Scientist: The target is a PEGA domain-containing protein from Flavobacteriaceae.

Target sequence: MKKILLLLCLFPFLMANQCNDDDDNGQVNCTQEARAGLNVTVHDAVTHAVLTESVTVVATEGTYIETLELIPGSDIFSGAWERQGSYVLTVSKEGYQTYTSETIVVTADVCHVIPQNVMVQLVPQ

Starting minibinder: DLYYEFLYYYEFIKRHRRYLPPILRRSADRIARMIRSYLENGPDEDFDPAIMMKLAEQAEEEIREAIAAA

In silico complex, binder last:
Amino acid sequence: MKKILLLLCLFPFLMANQCNDDDDNGQVNCTQEARAGLNVTVHDAVTHAVLTESVTVVATEGTYIETLELIPGSDIFSGAWERQGSYVLTVSKEGYQTYTSETIVVTADVCHVIPQNVMVQLVPQ
Amino acid sequence: DLYYEFLYYYEFIKRHRRYLPPILRRSADRIARMIRSYLENGPDEDFDPAIMMKLAEQAEEEIREAIAAA
Repeated sequence: MKKILLLLCLFPFLMANQCNDDDDNGQVNCTQEARAGLNVTVHDAVTHAVLTESVTVVATEGTYIETLELIPGSDIFSGAWERQGSYVLTVSKEGYQTYTSETIVVTADVCHVIPQNVMVQLVPQ
Repeated sequence: DLYYEFLYYYEFIKRHRRYLPPILRRSADRIARMIRSYLENGPDEDFDPAIMMKLAEQAEEEIREAIAAA
């Protein structure tokens, strides 16, 4: 590409061109931290024991399907990273009745999703 | 090179965001702003390249699905 003397942003859409698309970021300083929109802990409904081994947590929104991953060193299954949406959780483990949640809405402020913390109780079969 | 991978995703999102429905567009724009912060300022103390790459890849996938459906 020829080097053009048009460094005056005659192409305002070059580098800084889209700094003011229609997203209205408001000049807020946001961190580079990724936040999980869904954060799920799973317990046995009778004993209240934390369940992590062989637990599957799936979030769905229409055709979107995500298996939440257990955060290393924690009891929390996390997902919907920076993804707004209206999710249904399906939580399963062998020996337990499968749990299906109500709709969980993940919203965001100007910078990040607002984490939804969900406690799930699995009922033994 | 991590910088040029993120530059690709940033440019892709900015160029094609119009195909997304509004709620997904807001999510993609948020991801693009995070990537832009990295490209302009380098990593801050909260930067996690693996997670940011996952965000970038998810945004691209959703945009490509939206384009295919158009």

Colleague: All the structures and binding outcomes here are computed predictions, and none is a measurement.

Scientist: What does K to R at position 14 of the binder do?

Colleague: The design ranks about the same, so the baseline, our best design so far, stays. In the binder's first helix, K14 only grazes the target's D23, while arginine rests against its D22. Both are positive side chains near an acidic loop, which may be why the swap matters little.

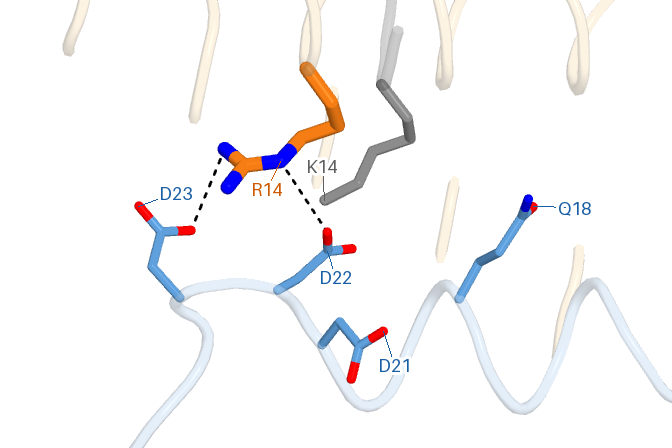
K to R at position 14 near the target's D22 and D23, with the old side chain gray, the new one orange and target residues blue. These views use one predicted model apiece and draw its polar contacts as dashes; the text goes by what most predictions agree on, which may be fewer bonds.

Scientist: And E to D at position 11, with L to F at position 24?

Colleague: That pair ranks worse and is dropped. Neither acid at position 11 keeps contact with the target. In the binder's second helix, L24 brushes the target's R83, and the larger phenylalanine only skims R83 and E61. These faint contacts don't explain the loss.

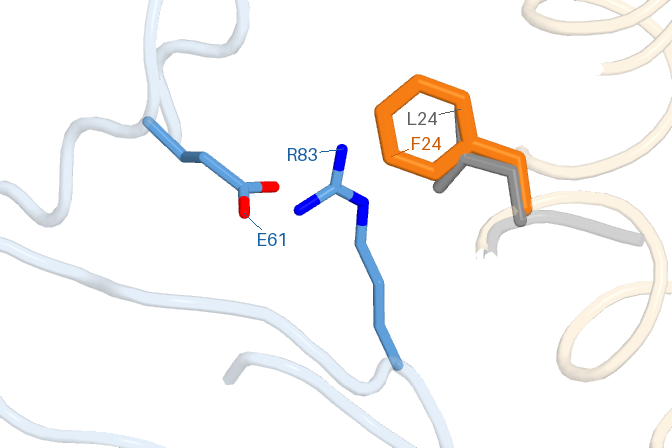
L to F at position 24, with the target's E61 and R83.

Scientist: How about M to N at position 34?

Colleague: The model makes it less likely to bind, so methionine stays. From the second helix, M34 lies against the target's Q32, A34 and E82. Asparagine keeps Q32 and hydrogen-bonds to the backbone of the target's E33, but loses A34 and E82. The binder's M52 also leaves Q32. A short polar group seems a poor substitute for a long, flexible side chain that fills this space.

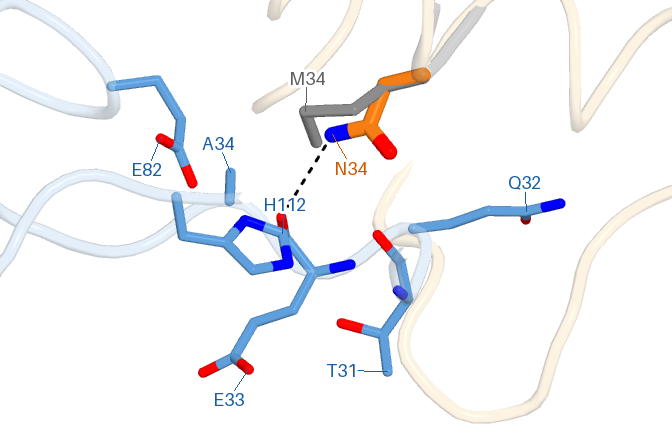
M to N at position 34, with the target's Q32, E33, A34 and E82.

Scientist: What happens with R to K at position 30?

Colleague: It is expected to hurt, and the baseline keeps arginine. R30, also in the second helix, hydrogen-bonds to the target's Q84 and sits against Q84, C111 and H112. Lysine touches the target's A108 and C111 instead, losing Q84 and H112. The charge is unchanged, so arginine's reach and its flat, hydrogen-bonding tip probably matter.

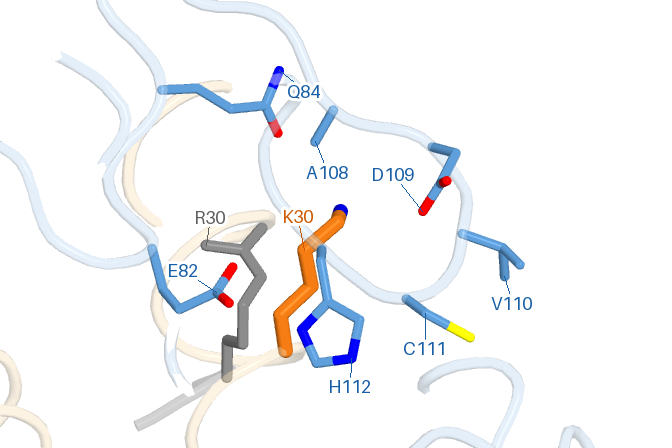
R to K at position 30, with the target's Q84, A108, C111 and H112.

Scientist: Suppose we combine M to L at position 34 and Q to W at position 58?

Colleague: This design ranks far worse and is set aside. Leucine still meets the target's Q32 and E82 but misses its A34. In the third helix, tryptophan leans on the target's Y64 and R83, where glutamine merely brushed Y64. Meanwhile, the binder's E62 loses its salt bridge to R83, and its M52 loses Q32. The bulky ring may disturb that bridge, but either edit could be responsible.

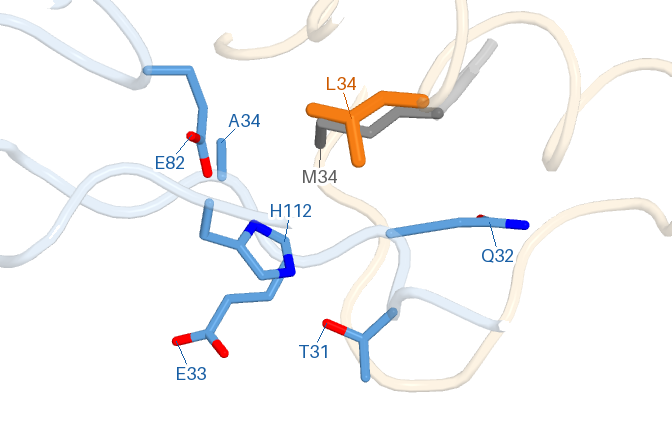
M to L at position 34, with the target's Q32, A34 and E82.

Scientist: What about E to D at position 11 by itself?

Colleague: No real change in predicted binding, so the baseline stands. The shorter acid still has no lasting contact with the target, though a salt bridge appears between the binder's R36 and the target's D24. This suggests that phenylalanine at position 24 is the costly half of the earlier pair.

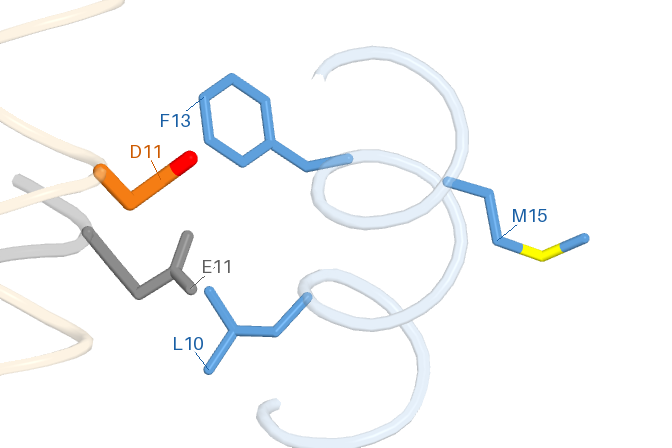
E to D at position 11, with the target's L10, F13 and M15.

Scientist: And R to F at position 30?

Colleague: By the model, it is much less likely to bind, and arginine stays. Like lysine, phenylalanine touches the target's A108 and C111 and gives up Q84 and H112. Its ring is flat but has neither a charge nor a hydrogen-bond donor, which may explain the size of the loss.

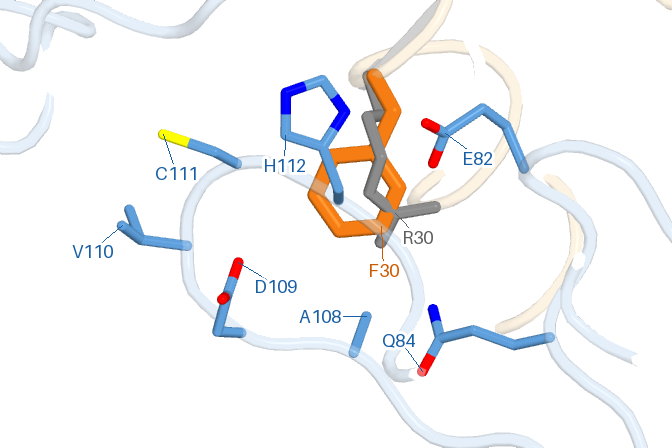
R to F at position 30, with the target's Q84, A108, C111 and H112.

Scientist: How does S to Q at position 27 fare together with M to R at position 34?

Colleague: They are expected to hurt badly, and neither is kept. In the second helix, S27 hydrogen-bonds to the backbone of the target's Q84, whereas the longer glutamine only skims E82, R83 and Q84. Arginine at 34 loses the target's A34 but forms a salt bridge with its E82 and hydrogen bonds to its H112 and the backbones of E33 and C111. Elsewhere, the binder's I23 leaves Q84 and its R30 leaves H112. The new polar bonds apparently fail to make up for the losses, though the two edits can't be separated.

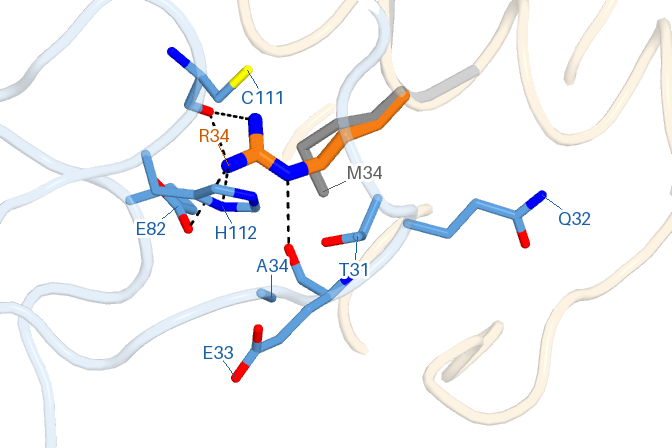
M to R at position 34, with the old binder laid onto the new pose and the target's E33, E82, C111 and H112 drawn.

Scientist: What does L to I at position 55 give?

Colleague: It ranks better and becomes the baseline. In the third helix, leucine lies against the target's W81 and E82. Isoleucine keeps both and also reaches the target's A34, while the binder's L24 settles against R83. The two side chains are equally large and similarly nonpolar, so branching nearer the backbone probably gives a closer fit.

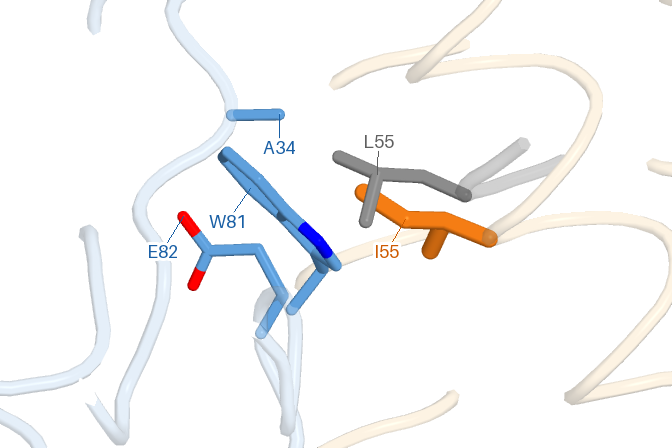
L to I at position 55, with the target's A34, W81 and E82.

Scientist: From there, what about L to F at position 24 with E to Q at position 62?

Colleague: The design is less likely to bind, by the model, so both edits are discarded. Phenylalanine trades leucine's contact with the target's R83 for a glancing approach to E61 and R83. In the third helix, neutral glutamine cannot make the salt bridge that E62 forms with R83. Both edits loosen the hold on the same arginine, and both may contribute.

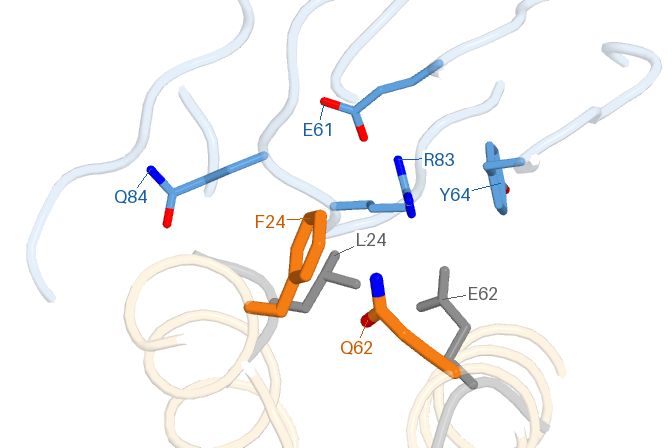
L to F at position 24 and E to Q at position 62, with the target's E61 and R83.

Scientist: And R to H at position 18, with I to L at position 55?

Colleague: Together they rank worse, so the baseline keeps R18 and I55. Position 18, in the first helix, makes no consistent contact either way. Leucine at 55 loses the target's A34, while the binder's L24 slips off R83 and its M34 off H112. The reversal at 55 is the likelier cause, since that position has already mattered on its own.

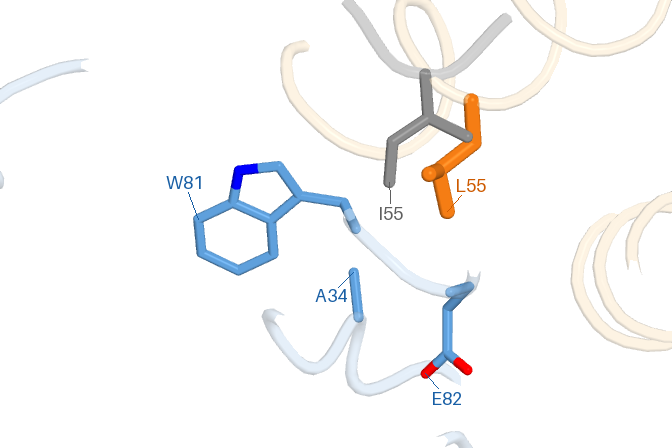
I to L at position 55, with the target's A34, W81 and E82.

Scientist: What comes of E to F at position 11?

Colleague: It ranks about level with the baseline and isn't adopted. The ring finds no stable partner on the target, just as the acids find none. The binder's M52 loses the target's Q32, with no evident cost.

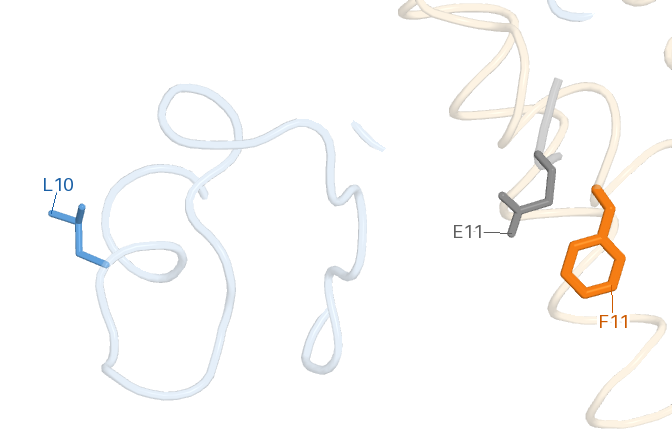
E to F at position 11, with the target's L10.

Scientist: How about S to N at position 27 and D to F at position 46?

Colleague: They are expected to help, and both enter the baseline. Asparagine keeps the hydrogen bond to the backbone of the target's Q84 and also nestles against R83 and Q84. In the binder's loop, D46 sits close to the target's E33, another negative charge. Phenylalanine removes that likely repulsion and rests on the target's T31 and E33. The binder's R30 gains contact with the target's E82, including a hydrogen bond to its backbone, though the binder's L24 loses R83. Either edit, or both, could account for the gain.

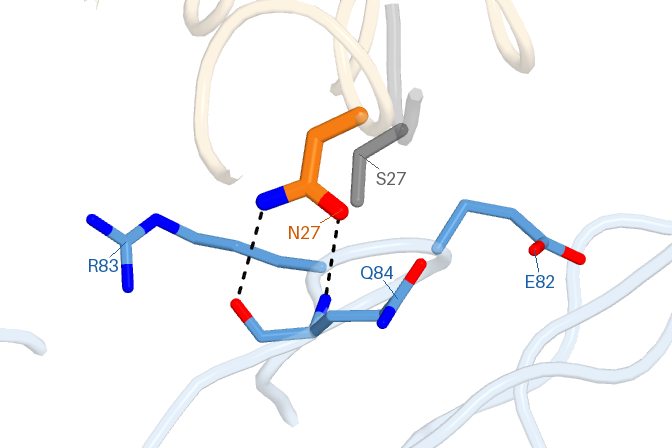
S to N at position 27, with the target's E82, R83 and Q84.

Scientist: What about Q to I at position 58?

Colleague: That ranks worse, so glutamine remains. In this baseline, Q58 lies against the target's Y64, and isoleucine hardly reaches it. The shorter, branched side chain seems to lack the length this contact needs.

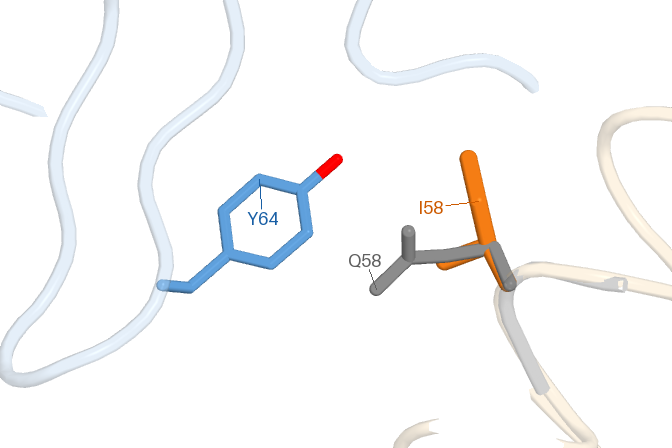
Q to I at position 58, with the target's Y64.

Scientist: And N to R at position 27, with K to R at position 54?

Colleague: The model rates that design far less likely to bind, and the baseline holds. Arginine at 27 loses the bond to the backbone of the target's Q84 and puts a positive charge beside its R83. The binder's R30 also loses close contact with the target's E82, Q84 and H112. In the third helix, R54 makes a salt bridge with the target's E69, which K54 only grazes in this baseline. The contacts point to position 27 as the trouble, but don't prove it.

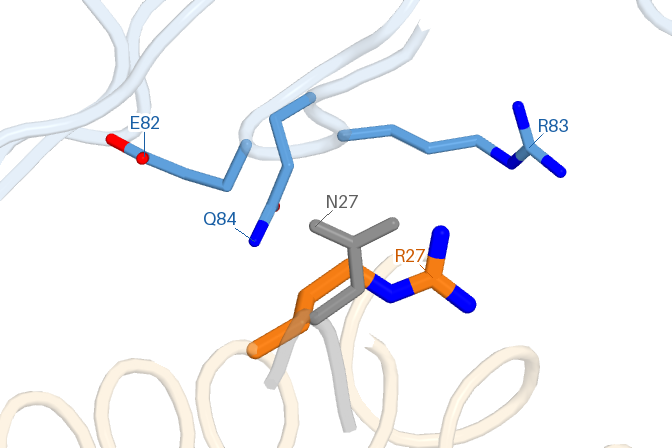
N to R at position 27, with the target's E82, R83 and Q84.

Scientist: What happens with N to V at position 27 and D to Q at position 44?

Colleague: It ranks far worse, and neither edit is carried forward. Valine touches the target's R83, but its side chain cannot hydrogen-bond to Q84. In the binder's loop, Q44 keeps its own backbone bond to the target's Q32 but loses the bond D44 makes to that residue's backbone. The binder's I23 also leaves Q84, and its R30 loses a salt bridge with E82. Each edit removes a hydrogen bond, so both are suspects.

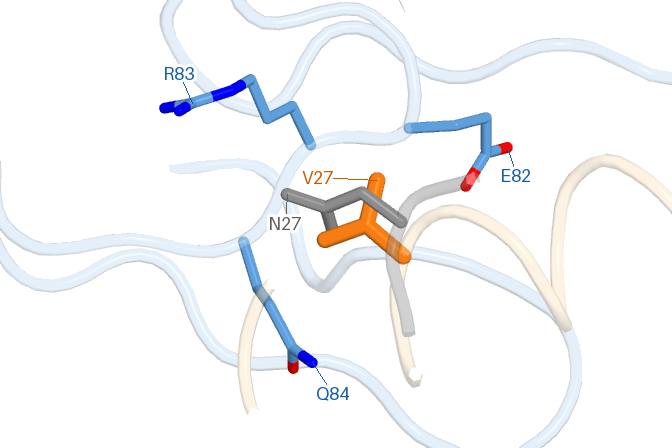
N to V at position 27, with the target's E82, R83 and Q84.

Scientist: Which design is best overall?

Colleague: The one with S to N at position 27, D to F at position 46 and L to I at position 55. It ranks far better than the start, and its interface is predicted with confidence.

Final sequence: DLYYEFLYYYEFIKRHRRYLPPILRRNADRIARMIRSYLENGPDEFFDPAIMMKIAEQAEEEIREAIAAA

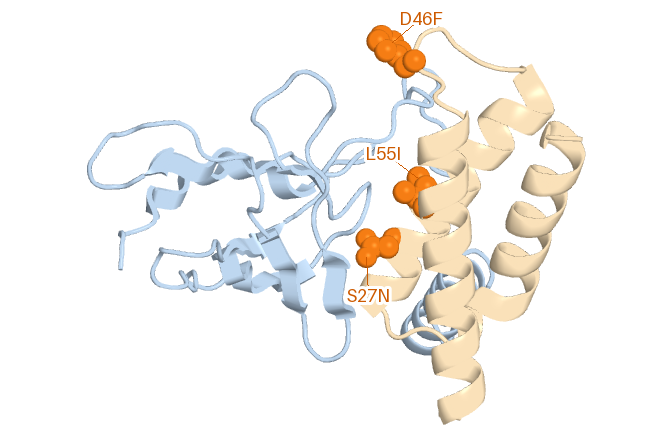
The whole final complex, with the target pale blue, the binder pale orange and the side chains that differ from the start as orange spheres.

Scientist: So what does this target want from a binder?

Colleague: In the binder's second helix, the predictions favor arginine at 30, reaching the target's E82, Q84, C111 and H112, and methionine at 34, spanning its Q32, A34, E82 and H112. Position 27 appears to need a small polar side chain, such as asparagine, that bonds to the backbone of Q84. The binder's S37, G42 and D44 hydrogen-bond to the target's Q32, and phenylalanine at 46 covers its T31 and E33. In the third helix, the predictions favor isoleucine at 55 against the target's W81 and E82, glutamine at 58 against its Y64, and glutamate at 62 paired with its R83.

Position 11 tolerates the swaps tried, as does 14. The predictions argue against replacing R30 or M34, putting phenylalanine at 24, or shortening the reach at 58. More tentatively, since these edits come in pairs, they disfavor long or nonpolar side chains at 27 and like charges beside the target's E33 or R83.